Mutating a nanobody against a Micrococcaceae copper oxidase

A loop aspartate set a negative charge beside the small, nonpolar helical side chains of a site on the target, a copper oxidase from Micrococcaceae. The starting nanobody covered this aspartate, the helices and a neighbouring strand with its three CDR loops and part of its framework. All structures and binding outcomes described here were computed, not measured.

Target sequence: MAWWWETEHAGFRLGFTSRAQGNLALHVGEGNDAAANRARLAARLGLATGQLRFLNQVHSAEVVDASEADPVTVHTGDAWISPDGSHPLAIMVADCLPVLLTAQRADGTPLTAAAHAGRPGLIAGILENTVAQLRRYSAVEITAWIGPGACGDCYEVPQKMHDELTGDRPALSSTTRWGTPALDLRAQAAVVLQAAGVAVVDVPGCTIEAPQLFSHRRSQRTGEPEGRLAGIITPVG

Starting nanobody: QVQLVETGGGLVQPGGSLRLSCTASGFTSNPYLQTWYRQAPGKQRELVAVIRSSDGSTNYTDSVRGRFTISRDNTKNMVYLQMNSLKPEDTAVYYCNVFSTFSWGQGTQVTVSS

In silico complex, binder last:
């Protein structure tokens, strides 16, 4: 089953799922389909059912520390940090940006994170907060992969919202292919991370345009069934 | 590995002009976004200007809009920052960057003083 993209980096498997893995969100569509899809995904990763950690995502700037989080409770927040890199982490999207992070301390010991950066969370600082938490745990070298999401050519917003949000964020300003105001969440995420000293890897893909990916906006426009894909980071072996 | 080299900095009087250049090598494809940042002593690096590869559109932070112009020459893998009407608050080390790079160059110092 083909993922949208996957790699190994620094002892971790990183990836972004596609429609081929099915809907992963329990709150979208039929819940038992998502539970079964999560179980199959965990098994492919060599994990027990439930070991891959998901959040109750609310488009906030809240970061949850997996080392302090009760492993059976579904915590509310929009990013994970694993201070020792030991936790399998997932975040779900369908137009919002999934961002996966690896980091090292000066002695080479690892940290990982995963962030859900939708418009509200990105503006509120979810990525800055995630990087700041890694720095609190003494990360000195951080790399981020920005996965598929709504692109600046497609992510139309009202003119008033565009003007309010882009005045001091020049990378965020965009225009759709049909000439209306748009936001470029990918460009903004990249410049925020780069300004924080993070090395950024672009994993391109527009969820609105690519039929292999879930999109909330395309579902609302066309009536196709909703679903969520995931960004995943987990230790290898 | 992408390598970034910034040149063209120097000492200028207020109201003067400088043109910064950025050479970038090691690309496998055109970068999505090319940028200039600056960092004043004791401050965080801030975004100054962006240019998009897809349509060549540009944007600027408010403090430099109308005074600075970002441009590129794809045949030479060069990005430029034309800085006019320079002010003392523009004093900083200037860095270029590209989307999908792991590193920064050394930057080029711009000093605006009377």
């Amino acid at each position: 089953m083909a993922w949208w993209w996957e790699t190994e980096h620094a002892g971790f498997r990183l990836g972004f799922t596609s429609r081929a893995q099915g809907n992963l969100a329990l709150h979208v569509g039929e819940g038992n389909d998502a539970a079964a899809n999560r179980a199959r995904l965990a098994a492919r990763l060599g994990l027990a059912t439930g070991q891959l950690r998901f959040l109750n995502q609310v488009h906030s700037a809240e970061v949850v520390d997996a080392s302090e989080a009760d492993p059976v409770t579904v915590h509310t927040g929009d990013a994970w940090i694993s201070p020792d890199g030991s936790h399998p982490l997932a975040i779900m999207v369908a137009d919002c940006l999934p961002v996966l992070l690896t980091a090292q301390r000066a002695d080479g010991t690892p940290l990982t994170a995963a962030a859900h950066a939708g418009r509200p969370g990105l503006i509120a600082g979810i990525l800055e907060n995630t990087v700041a938490q890694l720095r609190r745990y003494s990360a000195v070298e951080i790399t981020a992969w920005i996965g598929p999401g709504a692109c600046g050519d497609c992510y139309e917003v009202p003119q008033k919202m565009h003007d309010e949000l882009t005045g001091d964020r020049p990378a965020l300003s965009s225009t759709t292919r049909w000439g209306t105001p748009a936001l470029d969440l990918r460009a903004q995420a990249a410049v925020v991370l780069q300004a924080a000293g993070v090395a950024v890897v672009d994993v391109p893909g527009c969820t609105i345009e690519a039929p292999q990916l879930f999109s909330h906006r395309r579902s609302q426009r066309t009536g196709e069934p909703e679903g969520r894909l995931a960004g995943i980071i987990t230790p290898v072996g | 590995q992408v390598q970034l080299v910034e040149t063209g900095g120097g000492l200028v009087q207020p109201g003067g002009s400088l043109r910064l250049s950025c050479t970038a090598s090691g690309f496998t494809s055109n970068p999505y976004l090319q940028t200039w940042y600056r960092q004043a002593p004791g401050k965080q690096r801030e975004l100054v200007a962006v240019i998009r590869s897809s349509d060549g559109s540009t944007n600027y932070t408010d403090s430099v809009r109308g005074r600075f112009t970002i441009s590129r020459d794809n045949t030479k893998n060069m990005v430029y920052l034309q800085m006019n009407s320079l002010k003392p608050e523009d004093t900083a080390v200037y860095y270029c960057n590209v989307f999908s790079t792991f590193s920064w160059g050394q930057g080029t110092q711009v000093t605006v003083s009377s």

Each variant was made from the parent, the best design up to that point, and mutations were carried forward only where stated. Residues cited with numbers above 140 belong to the target, and all others to the binder.

1. Val98Leu enlarged a CDR3 residue whose backbone hydrogen-bonded to target Gln194. The variant was predicted to bind less strongly than the parent. No reliable bound structure emerged. Leucine offers the same backbone groups as valine, so the original contact did not explain the loss, although the longer side chain may have disturbed the base of the loop.

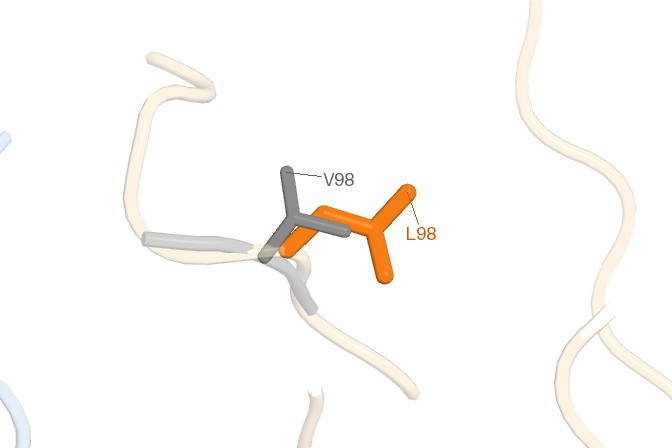
Val98Leu, with the old side chain gray and the new one orange; target residues, blue in other close-ups, are too distant to be drawn. These views use one predicted model apiece and draw its polar contacts as dashes; the text counts only contacts that most of the models share.

2. Arg52Gly removed a CDR2 side chain that formed a salt bridge with target Asp184 and hydrogen bonds to the backbone of Ala171 and Ser173. The prediction: far worse. The binder could not be placed with confidence, probably because those polar links were gone, though glycine might also have loosened the loop.

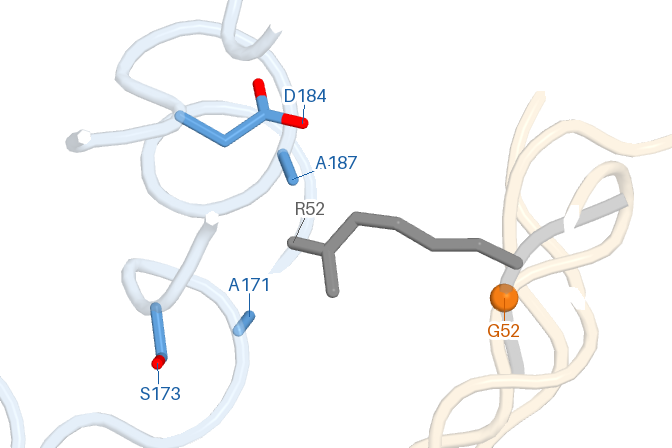
Arg52Gly, with target Ala171, Ser173, Asp184 and Ala187.

3. Arg52Ala put a methyl group in place of the same link to Asp184, Ala171 and Ser173. With this mutation, the binder was expected to bind far less tightly. Its position was again uncertain. Because alanine lacks glycine's unusual flexibility, the missing charge and reach were the likelier cause of both losses.

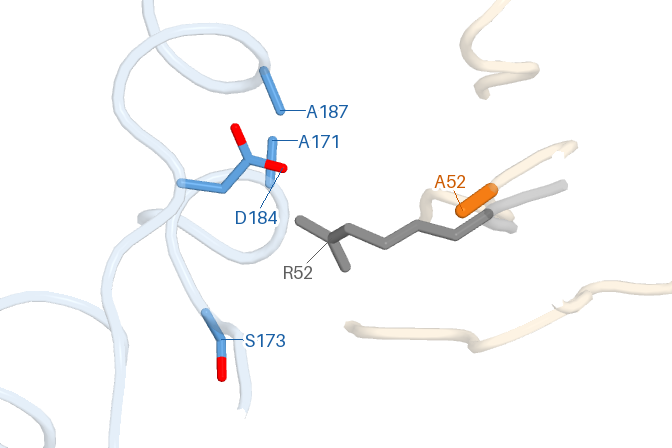
Arg52Ala, with target Ala171, Ser173, Asp184 and Ala187.

4. Tyr32Lys replaced a CDR1 residue that hydrogen-bonded to target Asp184 and rested against Ala187. Modelled binding was far weaker than the parent's, and no dependable complex was obtained. Lysine could in principle pair with the aspartate, but a flexible, charged chain apparently could not substitute for a hydroxyl held on a rigid ring.

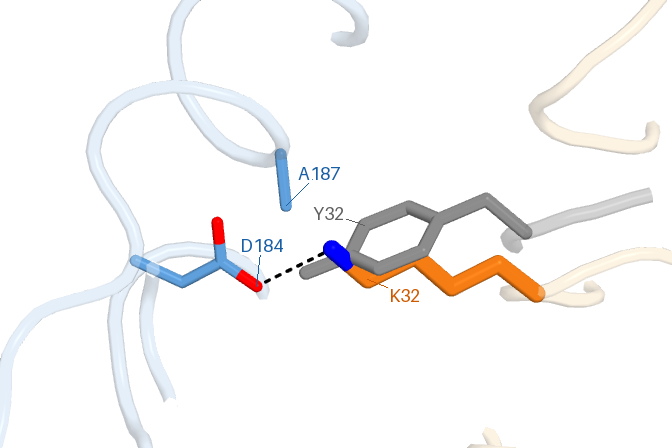
Tyr32Lys beside target Asp184 and Ala187.

5. Ser100Gly removed a CDR3 hydroxyl that hydrogen-bonded to the backbone of target Asp202. The computed verdict: about the same, so the parent was retained. Gly100 made a backbone-to-backbone hydrogen bond with Val200. Elsewhere, binder Asp62 met Gly167, while binder Asn59 lost its hydrogen bond to Pro170. The gains and losses may have cancelled.

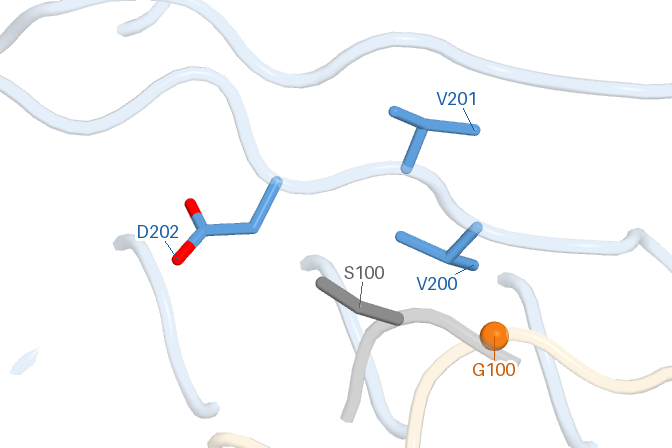
Ser100Gly beside target Val200, Val201 and Asp202.

6. Leu33Phe introduced a ring where a CDR1 leucine lay against target Ala187. The binder was expected to hold far less tightly, and the model gave no trustworthy arrangement of the pair. An alanine on a helix has little means of moving aside, so the larger group may have held the surfaces apart.

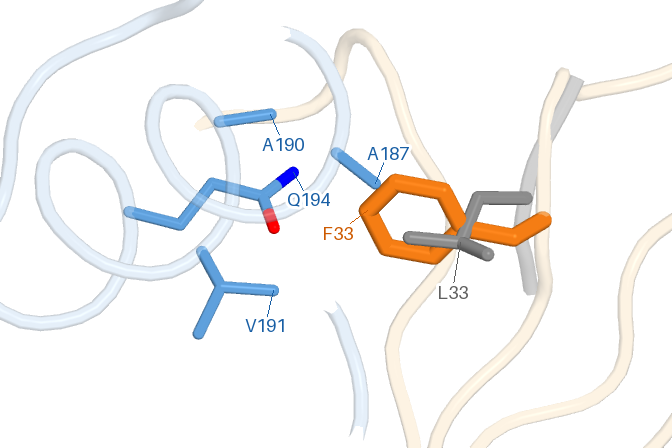
Leu33Phe, with target Ala187, Ala190, Val191 and Gln194.

7. Tyr32Gly deleted the side chain that bonded to target Asp184 and covered Ala187. This variant was predicted to bind far less strongly than the parent. It had no well-defined binding mode. Glycine introduced neither bulk nor charge, which suggested that the tyrosine's own interactions were being missed.

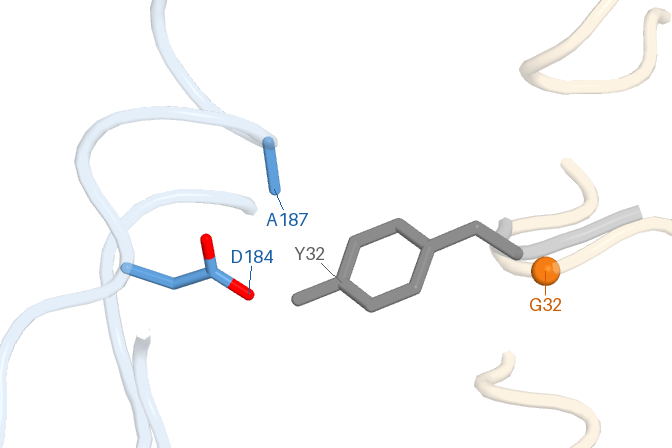
Tyr32Gly beside target Asp184 and Ala187.

8. Phe102His exchanged the CDR3 ring lying on target Ala199 for a smaller, more polar one. The prediction: better, and the variant became the parent. His102 kept the Ala199 contact, while binder Asp62 came near the like charge of target Asp168. These contacts did not explain the gain, but histidine may have suited a partly exposed position better.

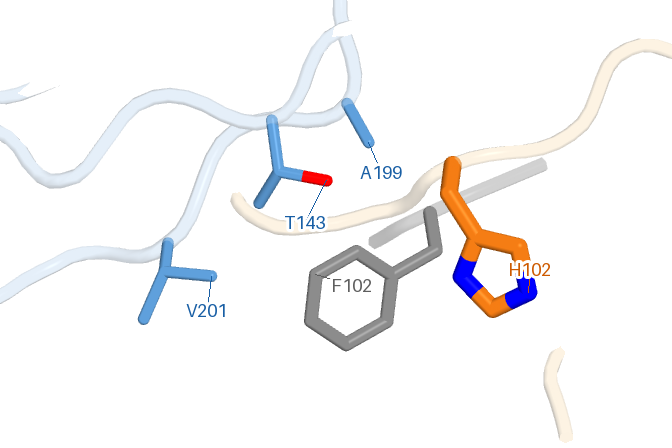
Phe102His, with target Thr143, Ala199 and Val201.

9. Arg52Lys + Thr101Ala altered two loops. Arg52 lay against target Asp184 in a salt bridge and bonded to the backbone of Ala171 and Ser173, whereas Thr101 in CDR3 only grazed Gln194, Ala199 and Val200. With both mutations, the binder was expected to bind more tightly, and both were carried forward. Lys52 kept the Asp184 interactions without the backbone bonds, and Ala101 brushed Val198 and Ala199. Binder Phe99 gained a backbone hydrogen bond with Val200, His102 bonded to Thr143, and Asp62 was no longer close to Asp168. Neither mutation could be credited alone, but the contrast with glycine and alanine suggested that position 52 needed a long, positive side chain.

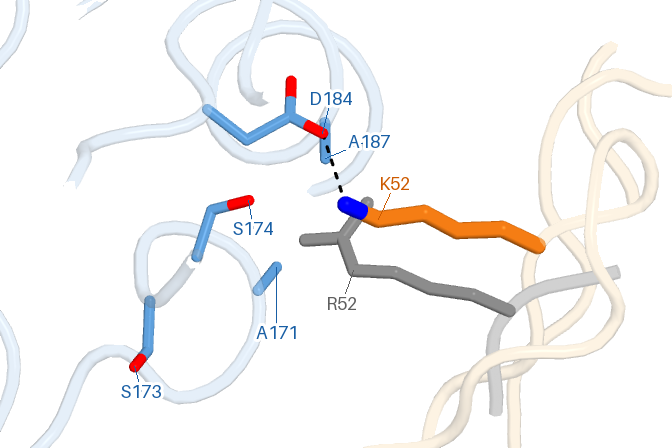
Arg52Lys, with target Ala171, Ser173, Ser174, Asp184 and Ala187.

10. Tyr32Gln substituted an amide for the tyrosine, which in this parent bonded to target Asp184 and lay against Arg186, Ala187 and Asp202. The variant's computed binding was far weaker than the parent's. Gln32 scarcely reached Asp202, and the Phe99–Val200 and His102–Thr143 hydrogen bonds disappeared. Hydrogen-bonding ability seemed insufficient without the ring's length and broad surface.

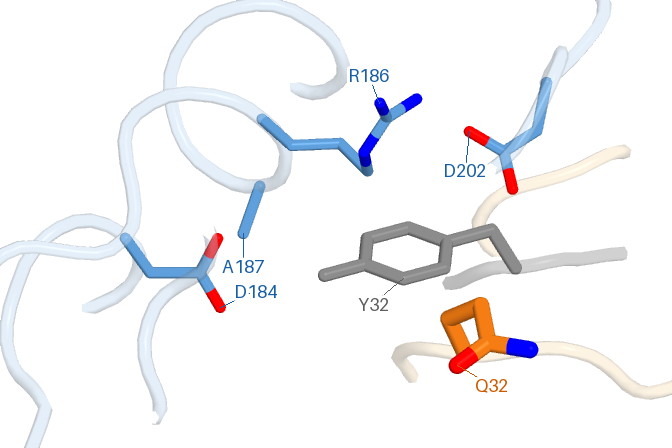
Tyr32Gln among target Asp184, Arg186, Ala187 and Asp202.

11. Tyr32Asp placed a short acid where the tyrosine met Asp184, Arg186, Ala187 and Asp202. The computed verdict: far worse. No credible complex resulted. Repulsion from the target aspartates may have contributed, but positive, neutral and negative replacements had all fared badly, pointing to loss of the phenolic ring as the common cause.

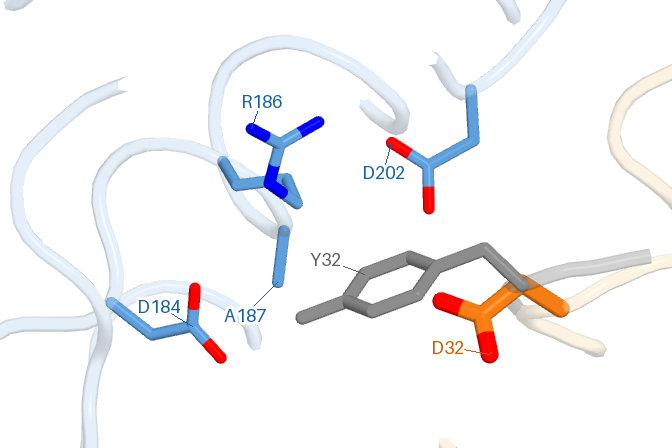
Tyr32Asp among target Asp184, Arg186, Ala187 and Asp202.

12. Ser100Pro replaced a CDR3 serine that by now only skimmed target Ala199 and Val200. With proline, the binder was expected to bind far more tightly, and it became the parent. Pro100 rested on Asp202. Binder Val50 met Pro170, Lys52 bonded to the Ala171 backbone, and Tyr37 traded a hydrogen bond to Val191 for packing against it. The Asn97–Gln194 contact and the Phe99–Val200 backbone bond were lost. Since glycine had made little difference, the benefit probably came from proline's ring, which adds nonpolar surface and could have fixed the loop in a suitable shape.

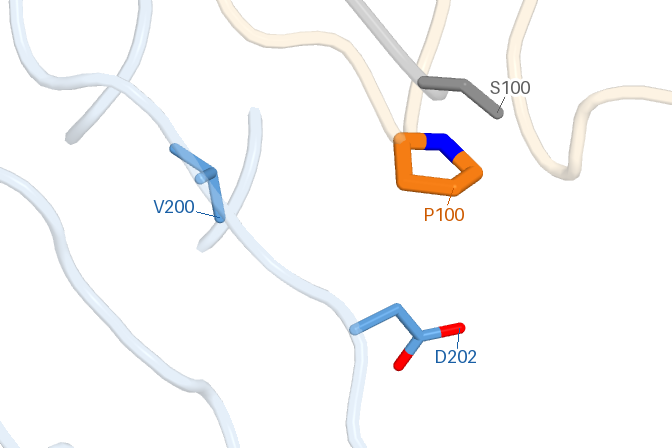
Ser100Pro beside target Val200 and Asp202, with the old binder superimposed on the new pose.

13. Val50Trp put the largest side chain at a CDR2 position touching target Pro170. The variant was predicted to bind far less strongly than the parent. Its placement on the target was unresolved. The indole probably could not fit where a compact valine had met the helix.

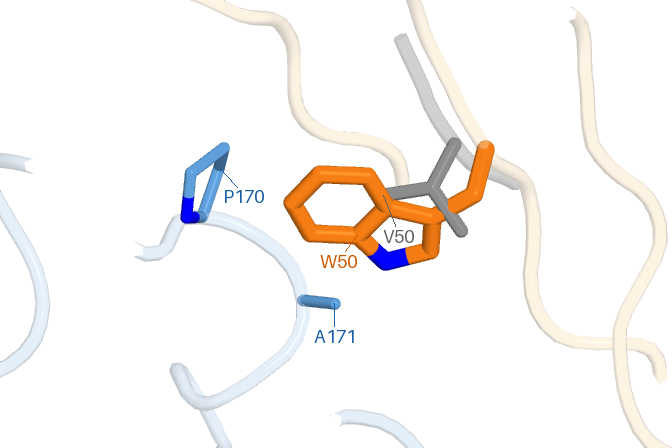
Val50Trp beside target Pro170 and Ala171.

14. Ala101Pro changed a CDR3 residue whose backbone now hydrogen-bonded to that of target Val200. The prediction: worse. Pro101 made no lasting contact with the target, and the Tyr37–Val191 and Lys52–Asp184 packing was lost. Binder Asn97 and His102 gained hydrogen bonds to Gln194, Phe99 reached Val201, and Asp62 was no longer near Asp168, apparently without compensating. Proline has no backbone NH to donate, which probably broke the pairing with the target strand.

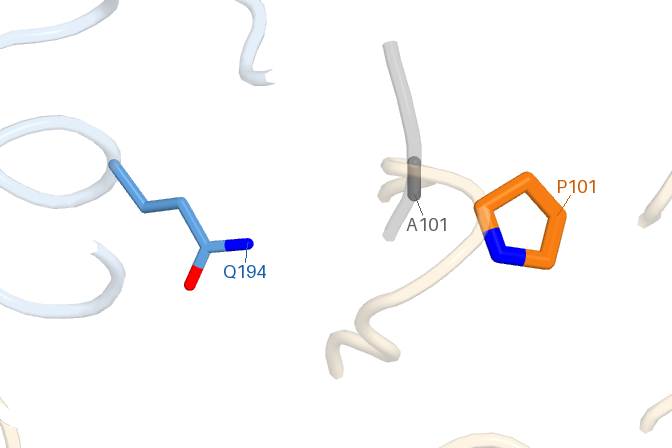
Ala101Pro, with target Gln194.

15. Phe99Tyr added a hydroxyl to the CDR3 ring seated against target Ala190, Val200 and Asp202. With it, the binder was expected to bind less tightly. Tyr99 kept those contacts, touched Ile146 and hydrogen-bonded to Asp202, so the contacts alone did not account for the result. Taking a hydroxyl out of water and into largely nonpolar surroundings may have cost more than the new bond repaid.

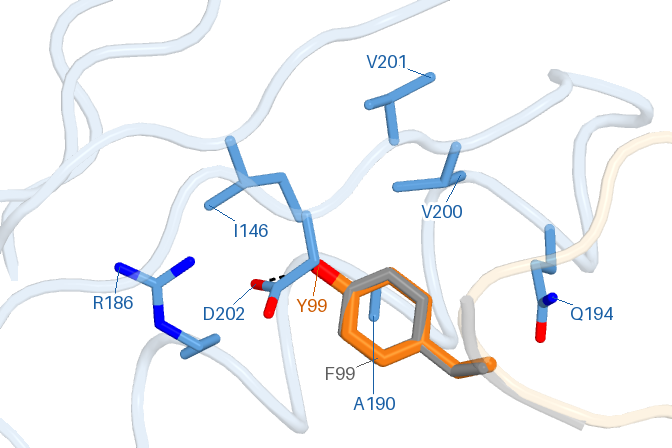
Phe99Tyr among target residues including Ile146, Ala190, Val200 and Asp202.

16. Asn59Phe + Ala101Ile introduced two larger, hydrophobic side chains. Asn59 in CDR2 had rested on target Pro170 and bonded to its backbone, while Ala101 had paired with the Val200 backbone. Predicted binding was far weaker than the parent's, and the complex could not be modelled reliably. Phenylalanine could not supply the amide's hydrogen bond, and isoleucine may have crowded the strand, but their effects could not be separated.

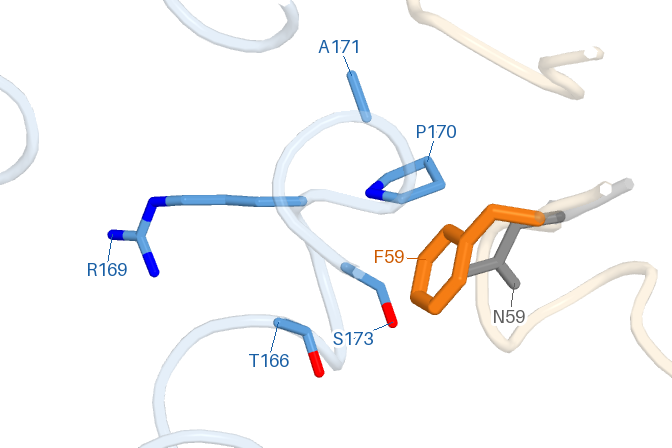
Asn59Phe, with target Thr166, Arg169, Pro170, Ala171 and Ser173.

The best design carried Arg52Lys + Ser100Pro + Thr101Ala + Phe102His. It was predicted to bind far better than the starting nanobody, and its interface was modelled with confidence.

Final nanobody: QVQLVETGGGLVQPGGSLRLSCTASGFTSNPYLQTWYRQAPGKQRELVAVIKSSDGSTNYTDSVRGRFTISRDNTKNMVYLQMNSLKPEDTAVYYCNVFPAHSWGQGTQVTVSS

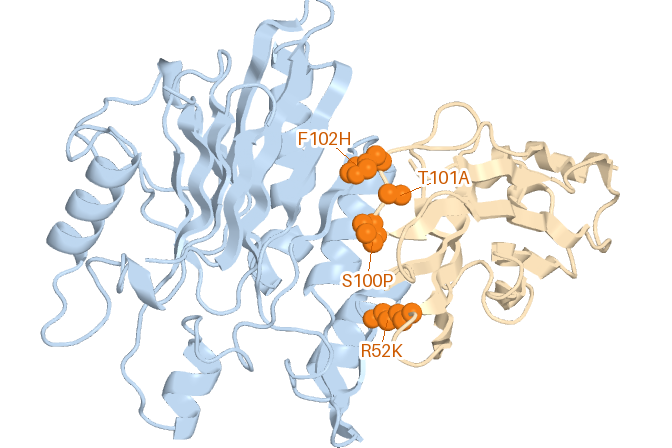
The final complex, with the target pale blue, the binder pale orange and side chains that differ from the start as orange spheres.

The predictions favored a binder that met target Asp184 with both a tyrosine at position 32 and a long, positive side chain at 52. Against the helices, they favored modest aliphatic residues, with Leu33 on Ala187 and Val50 on Pro170. Asn59 added a hydrogen bond to the Pro170 backbone, though it was never mutated alone. Framework Tyr37, Leu47 and Trp104 covered the surface around Val191 and Gln194, but their importance went untested.

In CDR3, the preferred residues were valine at 98, an unsubstituted phenyl ring at 99, proline at 100 and histidine at 102, with a small residue at 101 whose backbone could pair with target Val200. The predictions argued against replacing Tyr32, stripping the charged side chain from 52, adding bulk at 33, 50 or 98, adding a hydroxyl at 99, or placing proline at 101.